Scientist: What sort of surface does the binder cover on this DUF423 domain-containing protein from Strongyloidea?

Colleague: A mostly helical one, where nonpolar side chains mix with polar ones. All structures and binding effects here are computed predictions, not laboratory measurements.

Scientist: The target sequence is MSLLGQINSLLSYLPDVPIPKKKSSPVTAVIPRNSSPHCADMSSIIRLAGLSGAIGVAVGAYGAHVIRDDEKVDARRKKAFEVGSRYHLIHTLALLAAPNARYPWVTSAVFLSGIVMFCGPCYHYSITANESSRRFTPIGGVLFIIGWLTFIL

The starting minibinder, with 71 residues, is SEREKLIFEIFLLFPIGFILMMIKMTLEQKKEKNKGDGKKVKEIEKKIKETEEAMKATHEEMMRKIKELLQ

Predicted starting complex, target first:
Amino acid sequence: MSLLGQINSLLSYLPDVPIPKKKSSPVTAVIPRNSSPHCADMSSIIRLAGLSGAIGVAVGAYGAHVIRDDEKVDARRKKAFEVGSRYHLIHTLALLAAPNARYPWVTSAVFLSGIVMFCGPCYHYSITANESSRRFTPIGGVLFIIGWLTFIL
Amino acid sequence: SEREKLIFEIFLLFPIGFILMMIKMTLEQKKEKNKGDGKKVKEIEKKIKETEEAMKATHEEMMRKIKELLQ
Repeated sequence: MSLLGQINSLLSYLPDVPIPKKKSSPVTAVIPRNSSPHCADMSSIIRLAGLSGAIGVAVGAYGAHVIRDDEKVDARRKKAFEVGSRYHLIHTLALLAAPNARYPWVTSAVFLSGIVMFCGPCYHYSITANESSRRFTPIGGVLFIIGWLTFIL
Repeated sequence: SEREKLIFEIFLLFPIGFILMMIKMTLEQKKEKNKGDGKKVKEIEKKIKETEEAMKATHEEMMRKIKELLQ
């Protein structure tokens, strides 16, 4: 089974918000914001962004509670965690906006890859003191730049 | 479109492979820290091998989808 299929299967277990097909559904009457069909059709991207955001908040709480106060973790590792957490949450918001891009799936893939390749090494270094993955951080940064540029196409 | 979704799937496999690579790096570091304990080293080496197999599987799936895209 492909990874995208597995993700879609997991997301389909969430309550499906009825997307208007023709006439408004009963859910449309309950949900006051009737966004454009383009945004409504990209519910999988929104759910992925929600998951990323929840992880980002949880990891941020870990950093604020555990990493910040740990005297064994030097200042460089604490800074890396802070930068990683901040960029993770910022670009999770960008991922939420990806359904509005000209190529929504491409924009979402680029931002998600950027989060993993930029923020992943930040977290990896801050927690394990292993700098080996940080050589890939610039690639994550370029992916973020590309992702933002896809919004102007 | 179906091609856009296929491109998305291919591109998503890359971050998964990257996560697996970071797991392997962490396991290799742990192995070095425990090199005096032969039993622990063997346990860690088994986990490294399992991670390498997952990385290979991810790479093969990526190549399969690229071949599908080029049709």

Does T26->V, in the binder's first helix, leave binding unchanged?

Colleague: The start has no reliable pose, so T26 has no known partner. Predicted binding goes down. The variant, which trades a hydroxyl for a methyl, cannot be placed either, so no contact explains the drop. The start remains the incumbent.

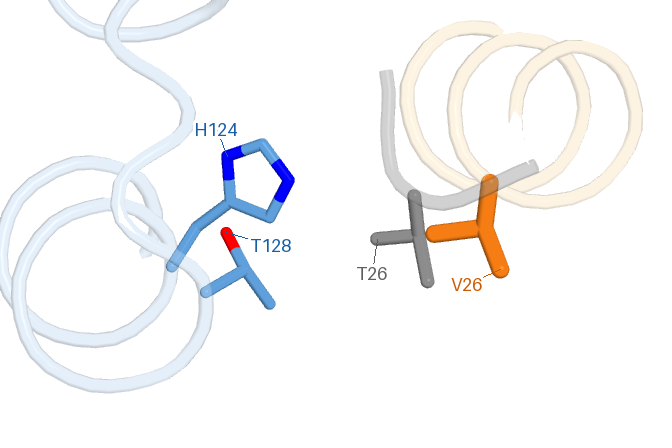
T26->V near target H124 and T128, with the old side chain gray, the new one orange and target residues blue. In every panel, a dashed line is a polar contact in that particular model; some don't hold up in repeat predictions, and the text doesn't count them.

Scientist: After M22->N/T26->S, at two positions without established contacts, how well does this binder bind?

Colleague: Probably less well than before. Both side chains become smaller and more polar, but with the pose still unresolved, the cause is unclear. Neither edit is kept.

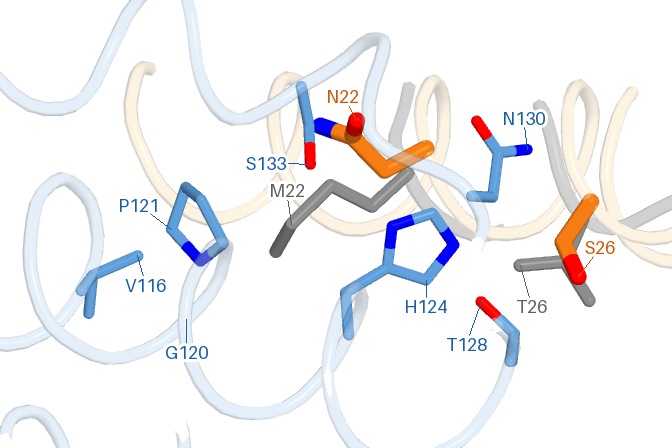
M22->N/T26->S near target G120, P121, H124 and T128.

Scientist: E9 and F18 also lack known partners in that helix. Does E9->L/F18->N retain less affinity than the incumbent?

Colleague: No, it is predicted to retain about the same. A charge and an aromatic ring go, yet no dependable pose emerges, so we learn little about either position. The start stays.

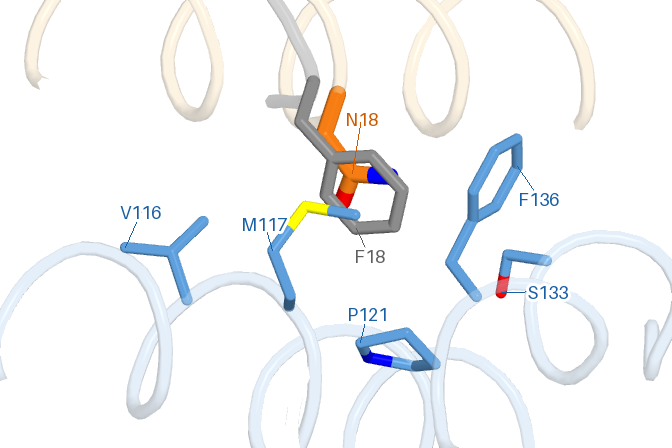
F18->N near target V116, M117, P121 and F136.

Scientist: Does F11->M/Q29->E, again at unplaced residues, weaken or strengthen the association?

Colleague: It weakens it in the prediction. A flexible chain replaces a ring and an acid replaces an amide, but there is still no settled interface to interpret. Both edits are dropped.

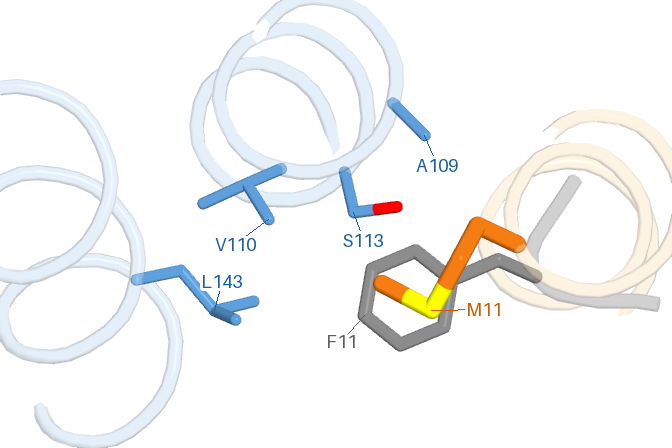
F11->M near target A109, V110, S113 and L143.

Scientist: Is F11->A/P15->A harmful or helpful? These sit about a turn apart, with no assigned contacts.

Colleague: Helpful, and predicted to be greatly so. A well-defined pose appears, with binder A11 against target A109 and binder A15 against target L112 and V116. Removing the ring may let the helices approach closely, while replacing proline restores a backbone hydrogen-bond donor and may regularize the helix. We cannot divide the credit, and both edits enter the new incumbent.

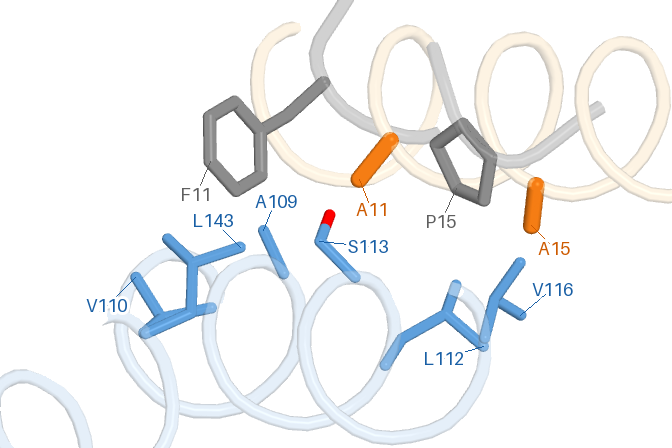
F11->A/P15->A near target A109, L112, S113 and V116.

Scientist: Binder M22 now touches target G120, P121, H124 and S133, while binder Q29 hydrogen-bonds to target N130 and the T128 backbone. What does M22->F/Q29->M do to binding?

Colleague: It sharply weakens predicted binding, and the pose becomes uncertain. A rigid ring may not fit where methionine bends, and methionine cannot reproduce glutamine's hydrogen bonds. Either could be responsible, and neither is kept.

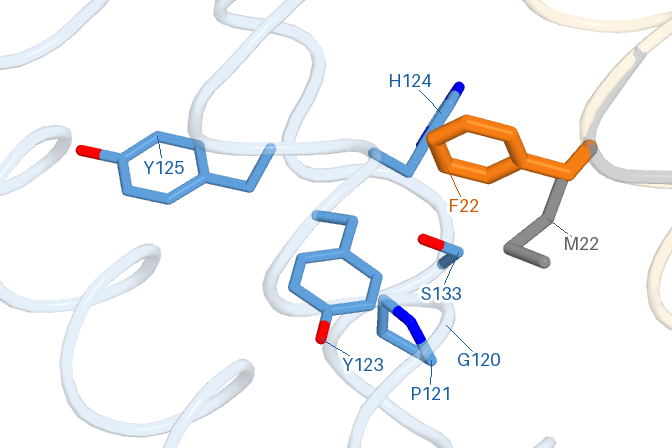
M22->F laid onto the earlier pose, near target G120, P121, H124 and S133.

Scientist: Binder E4 rests against target Y103 and W105. Does E4->Q leave binding unchanged?

Colleague: Yes, essentially unchanged in the model. Q4 keeps both aromatic neighbors, and binder I16 picks up a contact with target I7. The negative charge seems dispensable here, but the incumbent stands.

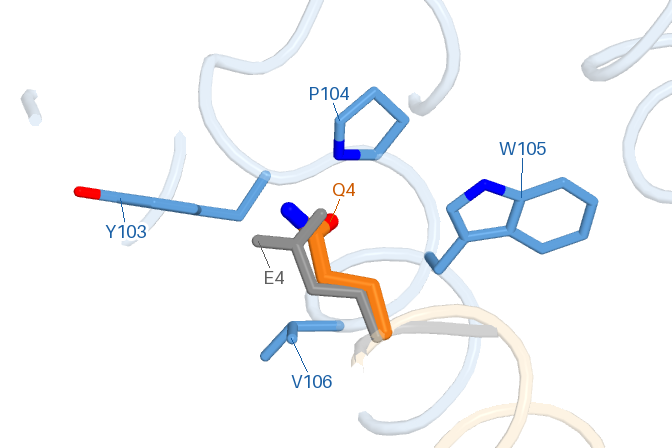
E4->Q near target Y103, W105 and V106, with the old binder laid onto the new pose.

Scientist: S1, in the binder's terminal loop, makes no lasting target contact. After S1->G, how well does it bind?

Colleague: Probably about as well as before. G1 only grazes target W105, so this end likely contributes little. S1 stays.

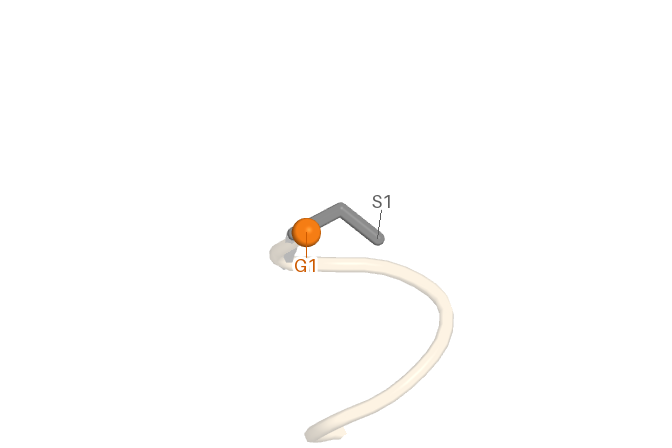
S1->G, with the old binder laid onto the new pose and no target residue close enough to draw.

Scientist: Neither I10 in the binder's first helix nor A57 in its second steadily touches the target. Does I10->P/A57->E retain less affinity?

Colleague: Yes, far less is predicted, with no trustworthy pose. Proline could disrupt the helix that carries the interface, though the new glutamate might also disturb the fold. The pair is discarded.

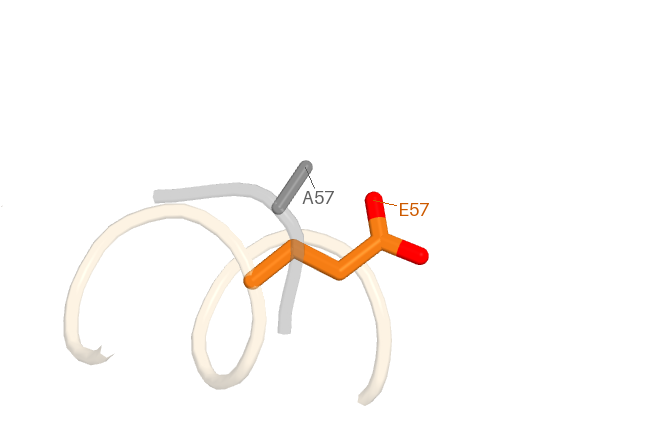
A57->E, with no target residue close enough to draw.

Scientist: Does E4->A, shortening the side chain beside target Y103 and W105, weaken or strengthen the association?

Colleague: Neither, by the prediction. A4 still meets W105 but no longer reaches Y103, which suggests that contact is expendable. The incumbent keeps E4.

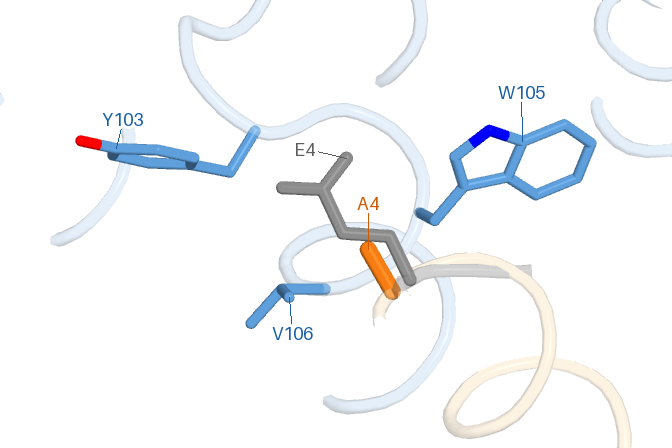
E4->A near target Y103, W105 and V106.

Scientist: Binder A11 sits against target A109. Is A11->L harmful or helpful?

Colleague: Very harmful, the prediction suggests. L11 still touches A109, and binder F8 now does too. But binder L12 and A15 lose target L112, and binder F14 loses target S113. The larger side chain probably wedges the helices apart, so A11 stays.

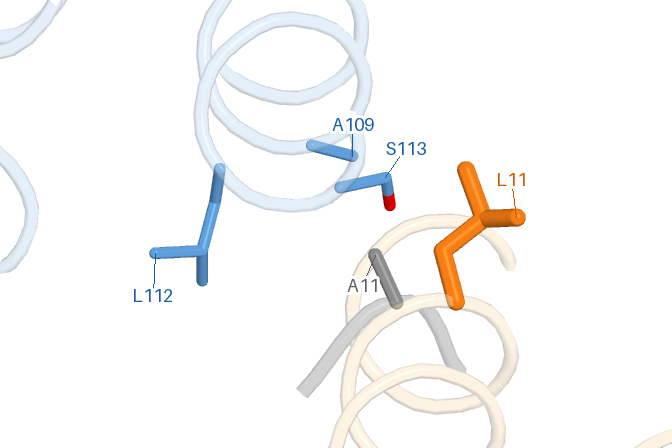
A11->L near target A109, L112 and S113.

Scientist: What does A11->G do to binding, at that same contact with target A109?

Colleague: It greatly weakens computed binding and leaves no clear pose. Glycine gives up the methyl contact and favors helices less. With leucine also faring badly, this spot seems to need a side chain, but a very small one. Alanine remains.

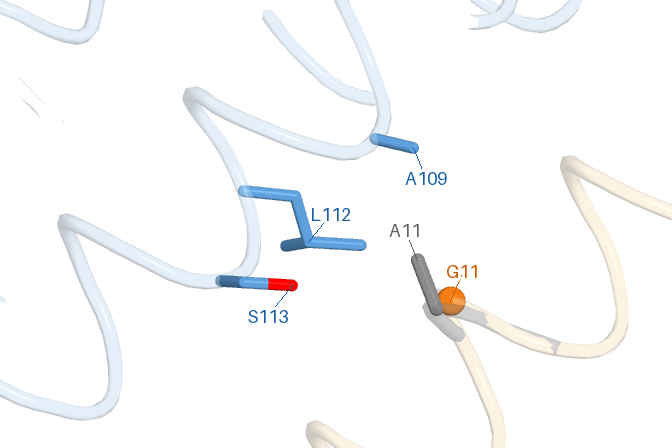
A11->G laid onto the earlier pose, near target A109, L112 and S113.

Scientist: Binder E4 lies on target Y103 and W105, and binder A15 on target L112 and V116. Does E4->R/A15->D leave binding unchanged?

Colleague: Yes, predicted binding is about the same, although the contacts shift. R4 touches Y103 and V106 but not W105. D15 hydrogen-bonds to target S113 and touches V116. Binder F8 gains target A109, while binder L12 loses L112 and binder F14 loses S113. The edits could each be neutral or could cancel, and the incumbent holds.

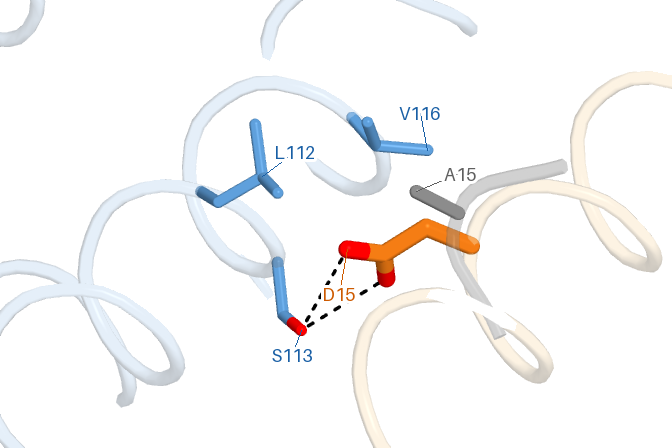
A15->D near target L112, S113 and V116.

Scientist: In the incumbent, binder L12 leans on target L112. After L12->K, how well does it bind?

Colleague: Probably far less well, and the model cannot place it with confidence. A charged side chain likely suits this oily patch poorly, so L12 is retained.

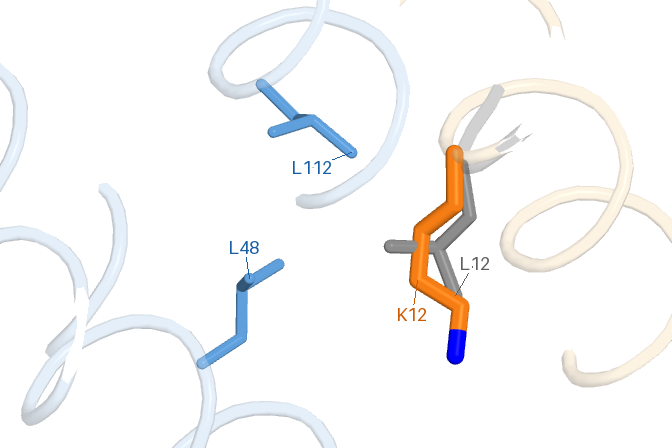
L12->K laid onto the earlier pose, near target L48 and L112.

Scientist: Binder F8 contacts target L48, W105 and S108, and binder F18 contacts target V116, M117, P121 and F136. Does F8->V/F18->V retain less affinity?

Colleague: Yes, much less is expected, and no convincing pose survives. Valine probably cannot fill the space either ring covers, and it is less suited to helices. We cannot tell which loss matters more. Both rings stay.

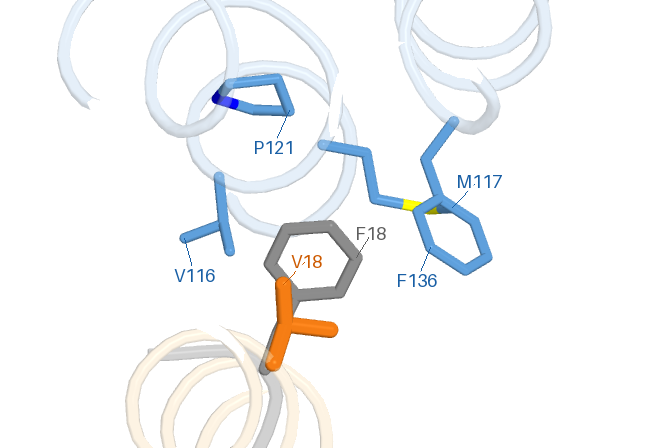
F18->V laid onto the earlier pose, near target V116, M117, P121 and F136.

Scientist: Does A15->D alone, replacing the methyl against target L112 and V116, weaken or strengthen the association?

Colleague: It strengthens it in the prediction, and this variant becomes the incumbent. D15 hydrogen-bonds to target S113 and packs against it and V116. Binder F8 gains target A109 and L112, while binder L12 loses L112 and binder F14 loses S113. The serine hydroxyl probably gives the aspartate a polar partner on an otherwise greasy stretch. This also suggests that R4 offset the benefit earlier, perhaps by giving up W105.

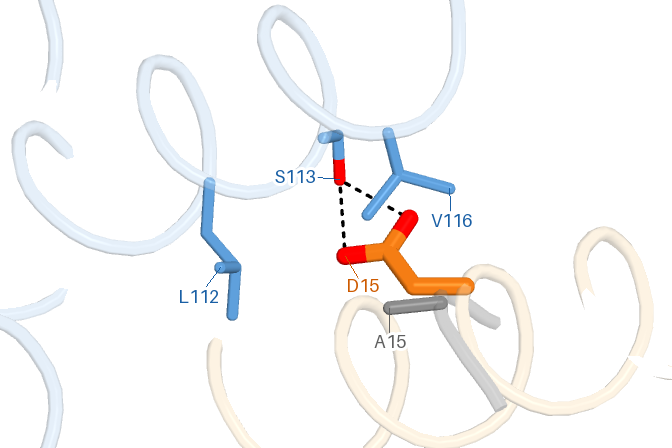
A15->D near target L112, S113 and V116.

Scientist: Which design comes out best overall?

Colleague: That one, carrying F11->A/P15->D relative to the start. It has a confidently modelled interface and far better predicted binding.

Its sequence is SEREKLIFEIALLFDIGFILMMIKMTLEQKKEKNKGDGKKVKEIEKKIKETEEAMKATHEEMMRKIKELLQ

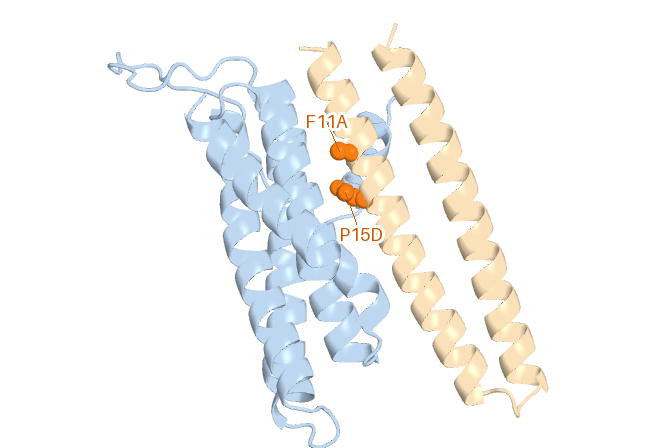
The final complex, with the target pale blue, the binder pale orange and side chains that differ from the start as orange spheres.

Scientist: So what does this target want from a binder?

Colleague: The predictions favor an unbroken helix with large nonpolar side chains flanking a close-fitting center. Binder F8 covers target L48, W105, S108, A109 and L112, and binder F18 covers target V116, M117, P121 and F136. Between them, position 11 favors alanine against target A109, and position 15 accepts alanine but does better with aspartate bonding to target S113.

Farther along, the model supports keeping flexible binder M22 by target G120 and P121, and polar binder Q29 by target T128 and N130, though their separate contributions are unknown. The same caution applies to two other modelled links, binder T26 hydrogen-bonding to target H124 and binder K5 forming a salt bridge with target D41.

Binder position 1 tolerates glycine, and position 4 tolerates glutamine or alanine, though arginine there may carry a cost. The predictions argue against bulk or glycine at 11, lysine at 12, shrinking both phenylalanines at 8 and 18, and probably proline within the binding helix.